An isoleucine on a helix next to a cluster of acidic side chains marks this site on a response regulator transcription factor from Chitinophagaceae. Nothing here is measured: the structures are predictions, and every binding outcome is inferred from them.

Target sequence: MKKVMIIEDDEAILDALSIIFTRAGYETSGFINGNFLLEGEFDIPDLFVIDKLLLGVDGLDICKYLKGLPATQHLPIIILSATPYLQEQVKRAGADGYLEKPFSNNNLLQLAEDLLNGTNRPLH

Starting minibinder: NKEELWELFEIILKLLMQVKDKYKEYLEELEKGKGVDIEEIERAKKKYPIYKRILRIIIKLLKIIEEEEEEQQ

Modelled complex:
Amino acid sequence: MKKVMIIEDDEAILDALSIIFTRAGYETSGFINGNFLLEGEFDIPDLFVIDKLLLGVDGLDICKYLKGLPATQHLPIIILSATPYLQEQVKRAGADGYLEKPFSNNNLLQLAEDLLNGTNRPLH
Amino acid sequence: NKEELWELFEIILKLLMQVKDKYKEYLEELEKGKGVDIEEIERAKKKYPIYKRILRIIIKLLKIIEEEEEEQQ
Repeated sequence: MKKVMIIEDDEAILDALSIIFTRAGYETSGFINGNFLLEGEFDIPDLFVIDKLLLGVDGLDICKYLKGLPATQHLPIIILSATPYLQEQVKRAGADGYLEKPFSNNNLLQLAEDLLNGTNRPLH
Repeated sequence: NKEELWELFEIILKLLMQVKDKYKEYLEELEKGKGVDIEEIERAKKKYPIYKRILRIIIKLLKIIEEEEEEQQ
């Protein structure tokens, strides 16, 4: 069973995103911020889904941090954003996927499946 | 019915995500002393908590329906 870690500062949205992935057969863990990544051990997922606009933190900075760690640097990361035309910023941060809001549940799940099963990144 | 609730779940989630980001962007701009569209802030400020409450209600109803289906088996 693949594990998805979701970082989203709105608890209702976090709960909804967790439900989407759980219904698709994933194990999920959810966090309202990325501070736990700096403070201790965490269970390493197979995929990260990170909202770009988090309270007090840019989700791209979390992405850069994870891509700089040996344990997580090869793991796929999806960035969710409402701001259009961020593909270059997302690519420079090292993200493997980018999904512009609003998105369908199926589009999120398809991107996640592609990144977990493929050797190519769909950022083109 | 259950299918209609899932359709509403997706619709409300999309709306909440858009409104959350717009509301938080304006709060950051306001903190920096930038000029902001006050009407847009007020609309987002009103919609955000409403959409969040609606989504929570939809999730609760879906869980109740699933529990009732399990009890009937």

All mutations are in the binder, and residues with three-letter names are the target's unless assigned to the binder. The binder's first helix, which includes positions 6 to 28, crosses that isoleucine, Ile13, and reaches the surrounding loops. Its second, which includes positions 48 to 69, runs along Asp10, Ala12 and Ile19. Each design is compared with the reference, the best so far.

The first design carries K14Q, replacing a lysine that rests on Pro102. For this binder, the mutation is predicted to help binding. Glutamine keeps that contact, packs on Phe103 and hydrogen-bonds to its backbone, probably satisfying an exposed polar group on the loop. This design becomes the reference.

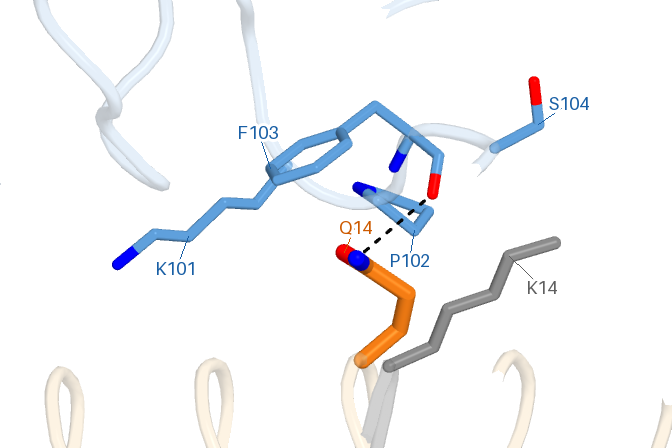
K14Q beside Pro102 and Phe103, with the old side chain gray, the new one orange and target residues blue. In every panel, a dashed line is a polar contact in that particular model; the description keeps to bonds found in a majority of the models.

The next design combines F9Y, L16F, Y48I and K52H. The old residues respectively touch Ala16 and Ile20, pack on Ile13, hydrogen-bond to Asp10, and pair with Asp10 and Glu11. Modelled with the target, the variant is seemingly no different as a binder. Position 48 loses its hydrogen bond, but the histidine makes one to Asp10 and the phenylalanine covers Asp10 and Ile13, so gains may offset losses.

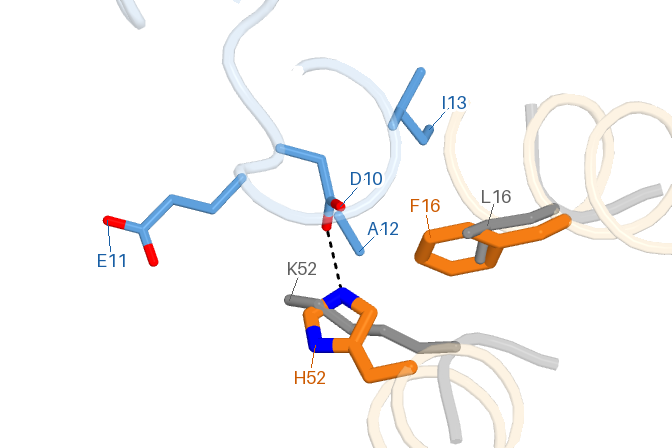
K52H and L16F near Asp10, Glu11 and Ile13.

F9N, L16Y, D21Y and Y48H revisit three of those positions and replace an aspartate paired with Lys101. The predicted association deteriorates sharply. The tyrosines hydrogen-bond to Asp10 and Thr83, but the Lys101 bridge goes, the histidine has no stable partner, and asparagine only grazes Ala16, Ile19 and Ile20. Stripping that hydrophobic patch plausibly contributes.

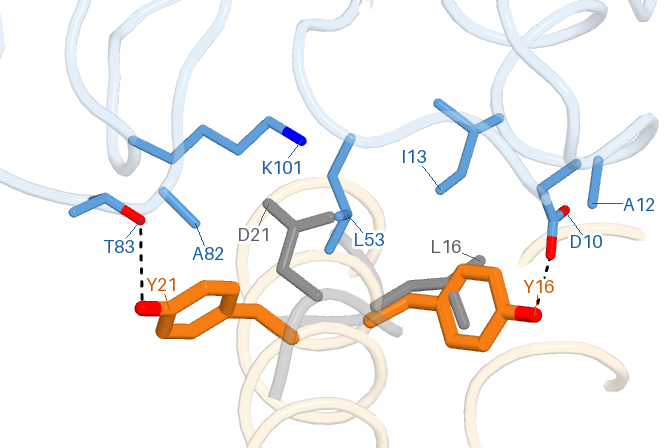
D21Y and L16Y among Asp10, Ile13, Thr83 and Lys101.

L16I, E25I, Y48W and I59L alter residues that respectively touch Ile13, brush Leu53 and Thr83, bond to Asp10, and pack on Ala16 and Ile19. Computed against the reference, the outcome is strongly negative for binding. Positions 25 and 48 lose contact, and Ala16 slips from binder positions 55 and 59. Looser packing may matter, though the contacts hardly explain so large a drop.

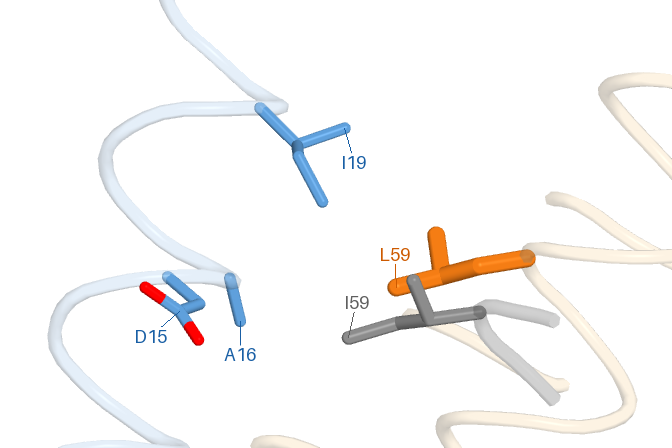
I59L near Ala16 and Ile19.

E10W, Q14V, K20R and I59V replace the backbone hydrogen-bonding partners of Asn105 and Phe103, a lysine bridging Glu8, Asp9 and Asp51, and the isoleucine over Ala16. Predicted affinity decreases. Both backbone bonds vanish, arginine pairs only with Asp9, and valine leaves Ala16. The tryptophan's packing on Ile20 and Phe103 apparently cannot compensate.

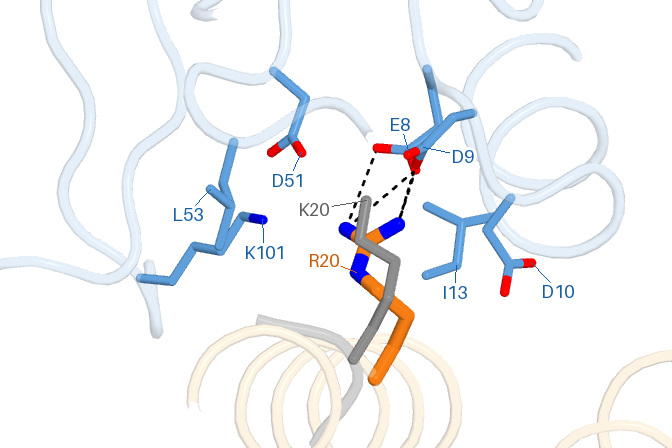
K20R among Glu8, Asp9, Asp10 and Asp51.

F9P, L55M, R56K and E66K change residues lying on Ala16 and Ile20, on Ala12 and Ala16, and against the charges of Glu11 and Arg23, respectively. Bearing them, the binder is expected to bind far less strongly. Positions 55 and 56 keep their partners, but the Arg23 bridge disappears. Proline loses the hydrophobic patch and may also distort the first helix.

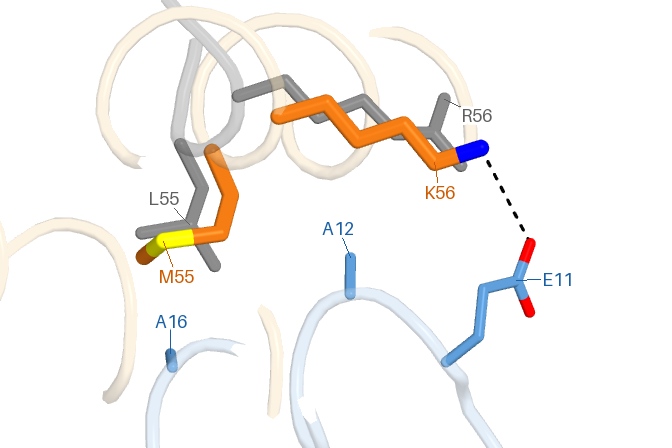
R56K and L55M beside Glu11, Ala12 and Ala16.

E10R, Q14M, L16E and I59V again replace the partners of Asn105 and Phe103, along with residues packed on Ile13 and on Ala16 and Ile19. Together they hinder predicted binding. The binder shifts, the bond to Phe103 is lost, and the new glutamate sits close to Asp10, where repulsion is likely.

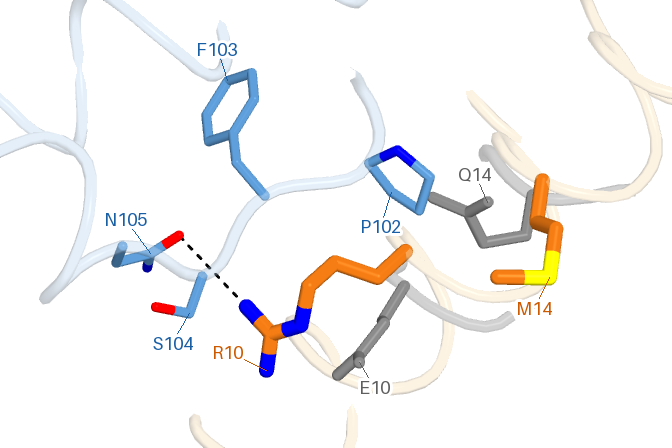
E10R and Q14M along Pro102 to Asn105, with the old binder laid onto the new pose.

K63R changes a lysine with no stable target contact. The modelled variant seems to bind about as well as the reference. Arginine forms a salt bridge with Asp15, perhaps too exposed to water to add much.

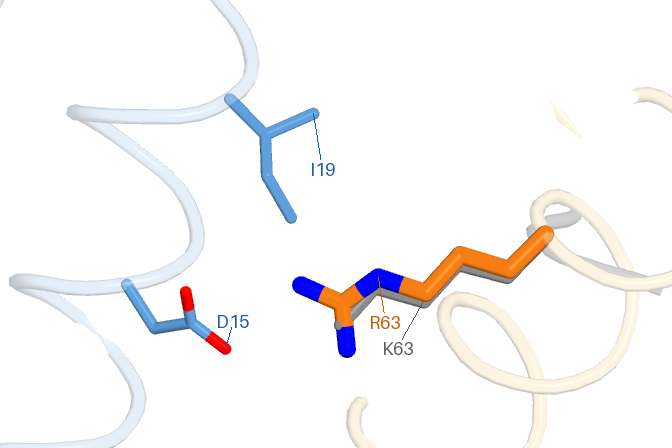
K63R near Asp15 and Ile19.

D21Y, now alone, replaces the aspartate that pairs with Lys101 and touches Leu53 and Ala82, close to the like charge of Asp51. The computed association deteriorates. Tyrosine keeps Ala82 and hydrogen-bonds to Thr83 but gives up Lys101 and Leu53. Those contacts seem worth more than relief from the nearby negative charge.

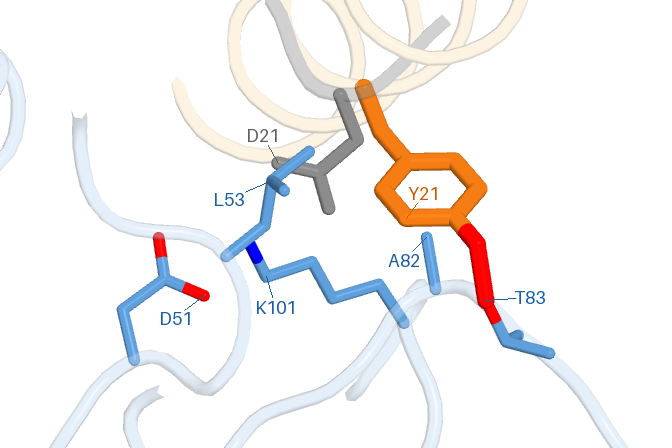
D21Y among Asp51, Leu53, Ala82, Thr83 and Lys101.

M17Q replaces a methionine nestled among Ile13, Leu17, Lys101 and Phe103. The computed outcome is flat. Glutamine keeps all but Leu17, suggesting that a polar side chain of similar length can fill this space.

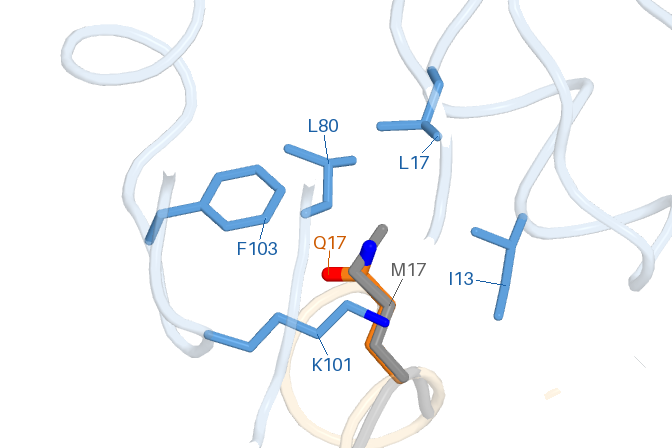
M17Q among Ile13, Leu17, Lys101 and Phe103.

M17Q returns with K24Y, E25T and R56M. The old lysine pairs with Asp9 and touches Leu53, the glutamate brushes Leu53 and Thr83, and the arginine pairs with Glu11. Predicted affinity increases. Tyrosine hydrogen-bonds to Asp9 and spreads over Leu53, Leu54 and Leu55, while the new methionine packs on Ala12 and threonine scarcely engages. An aromatic ring suits that leucine loop, but its share of the gain is not isolated. All four mutations pass into the new reference.

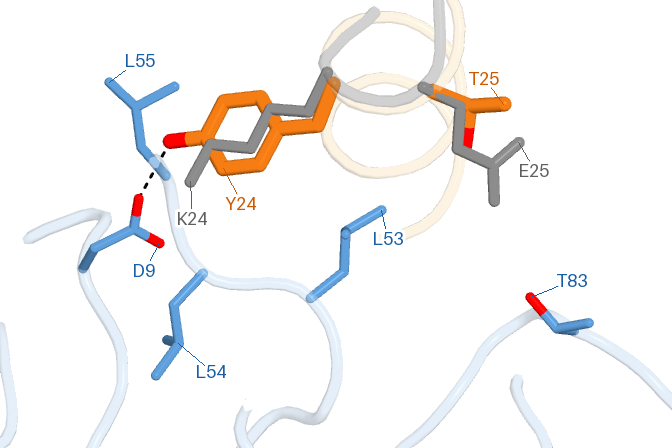
K24Y and E25T near Asp9, Leu53, Leu54 and Leu55.

K63R is tested on this background, where the lysine already pairs with Asp15. Bearing it, the binder is expected to bind with much the same strength. Arginine makes the same bridge, so either base appears to serve.

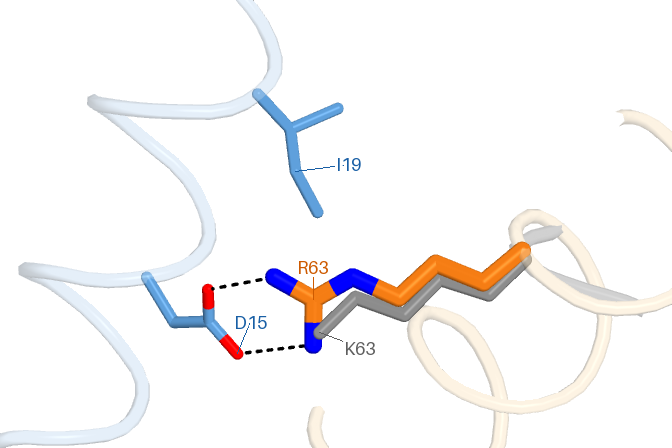
K63R beside Asp15 and Ile19.

W6Y, V19A, Y24D and E28F replace a tryptophan on Ile19 and Arg23, a valine without target contact, the tyrosine on the leucine loop, and a glutamate grazing Leu53. The combination is predicted to hinder binding. Position 6 lets go of Ile19, and positions 19 and 28 have no steady partner. Aspartate abandons Leu54 and Leu55 and brings negative charge to Asp9, making it the likeliest cause.

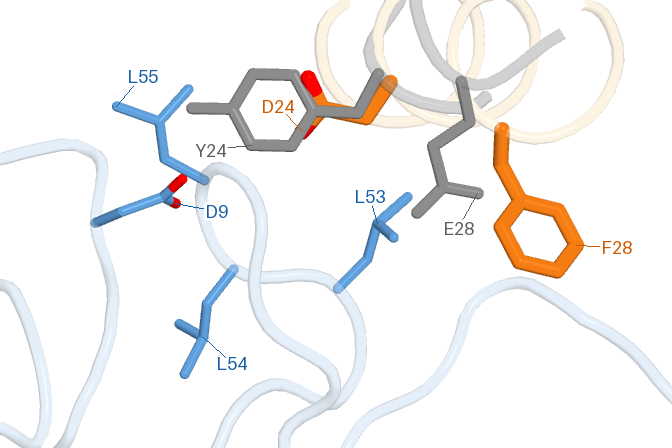
Y24D and E28F near Asp9 and Leu53 to Leu55.

E10Y, L13H, L16A and L55N remove the glutamate bonded to Asn105 and three leucines covering Ala12, Ile13 and Ala16. The modelled variant is seemingly a much weaker binder. It cannot be placed reliably on the target, so its contacts are unknown. Smaller or polar replacements probably dismantle the hydrophobic center of the interface.

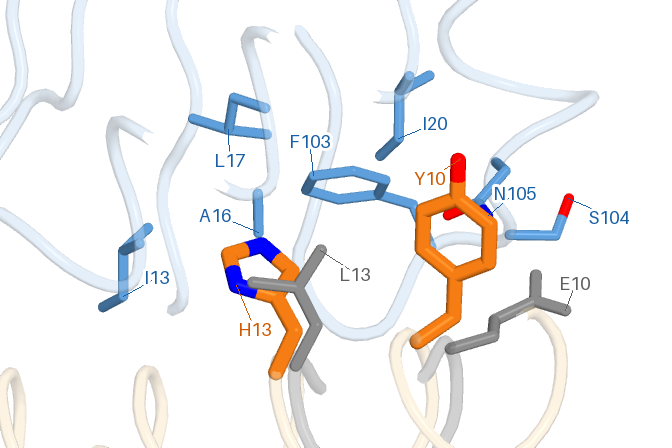
L13H and E10Y near Ile13, Ala16 and Asn105, with the variant laid onto the reference pose.

W6Y alone changes the tryptophan lying on Ile19 and Arg23. The predicted association seems to hold. Tyrosine trades Ile19 for a hydrogen bond to Arg23, which suggests the earlier loss alongside Y24D arose from other mutations in that group.

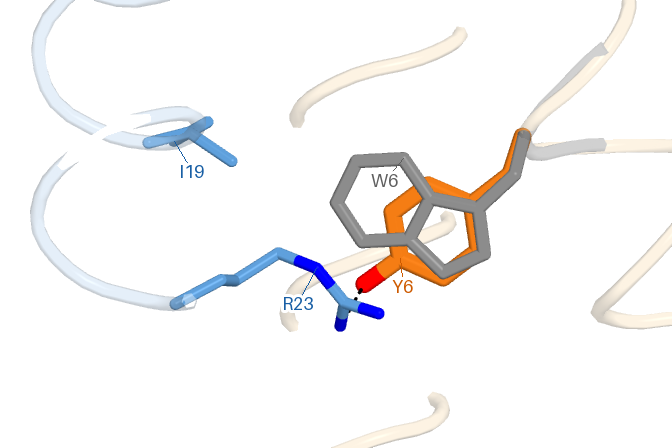
W6Y beside Ile19 and Arg23.

E69H replaces a glutamate that makes no lasting target contact. The computed result is level with the reference. Histidine also stays clear of the target, consistent with a position outside the interface.

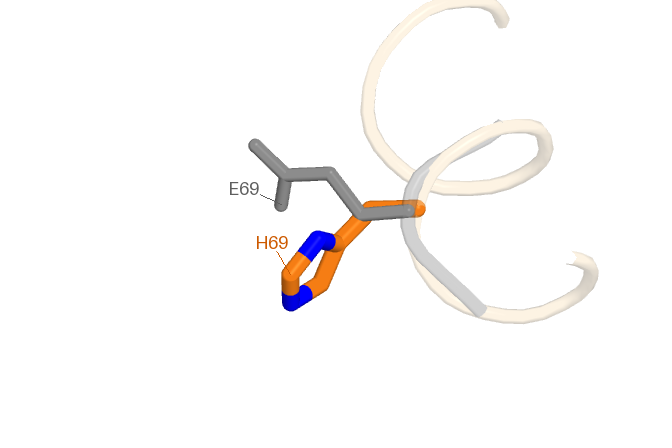
E69H, with no target residue near enough to draw.

F9Y, Q14T, Q17M and E28N alter the phenylalanine on the hydrophobic patch, the glutamine bonded to Phe103, the glutamine on Ile13 and the glutamate near Leu53. Predicted affinity falls steeply. Tyrosine bonds to the Ala16 backbone but leaves Ile19, methionine regains Leu17, and threonine loses the Phe103 bond. Binder Lys52 also releases Asp10. Since F9Y and methionine at 17 were tolerated earlier, Q14T is a reasonable suspect, though not isolated.

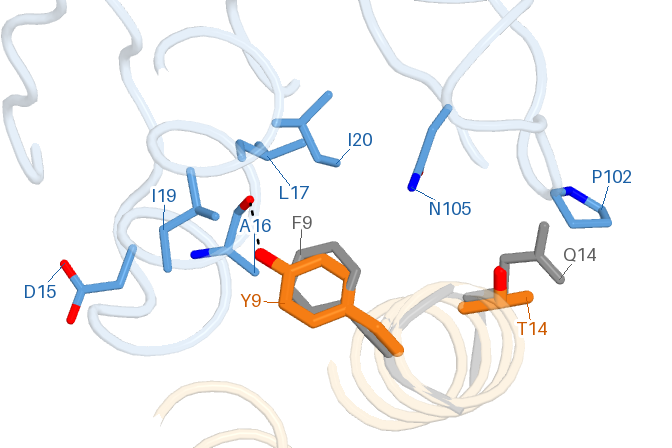
F9Y and Q14T near Ala16, Ile19, Ile20 and Pro102.

The best design overall carries K14Q, M17Q, K24Y, E25T and R56M. It is predicted to bind better than the start, with a confidently modelled interface.

Final sequence: NKEELWELFEIILQLLQQVKDKYYTYLEELEKGKGVDIEEIERAKKKYPIYKRILMIIIKLLKIIEEEEEEQQ

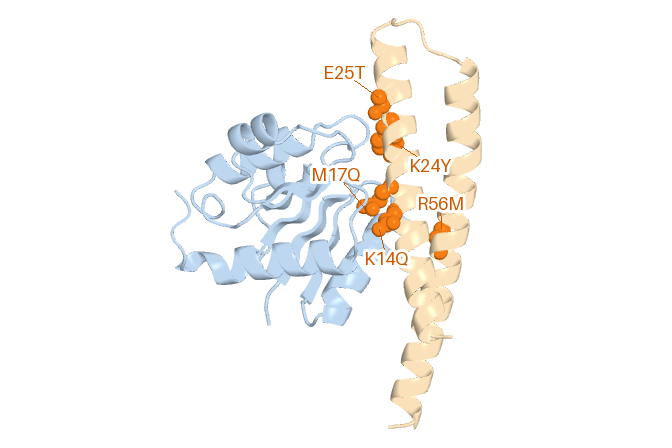
The final complex, with the target pale blue, the binder pale orange and the changed side chains as orange spheres.

The predictions favor a hydrophobic center, with binder Phe9, Leu13, Leu16, Leu55 and Ile59 covering the target helix from Ala12 to Ile20. Around it, they favor binder Glu10 and Gln14 for the backbone of Asn105 and Phe103, binder Lys20 for the acidic cluster, binder Asp21 for Lys101, and tyrosine at 24 for Asp9 and the leucine loop. Only positions 14 and 21 have that preference backed by single mutations; positions 6, 17, 63 and 69 tolerate the swaps tried. The models argue against small or polar residues in the center, proline in the first helix, new acids beside Asp9 or Asp10, and giving up the backbone hydrogen bonds.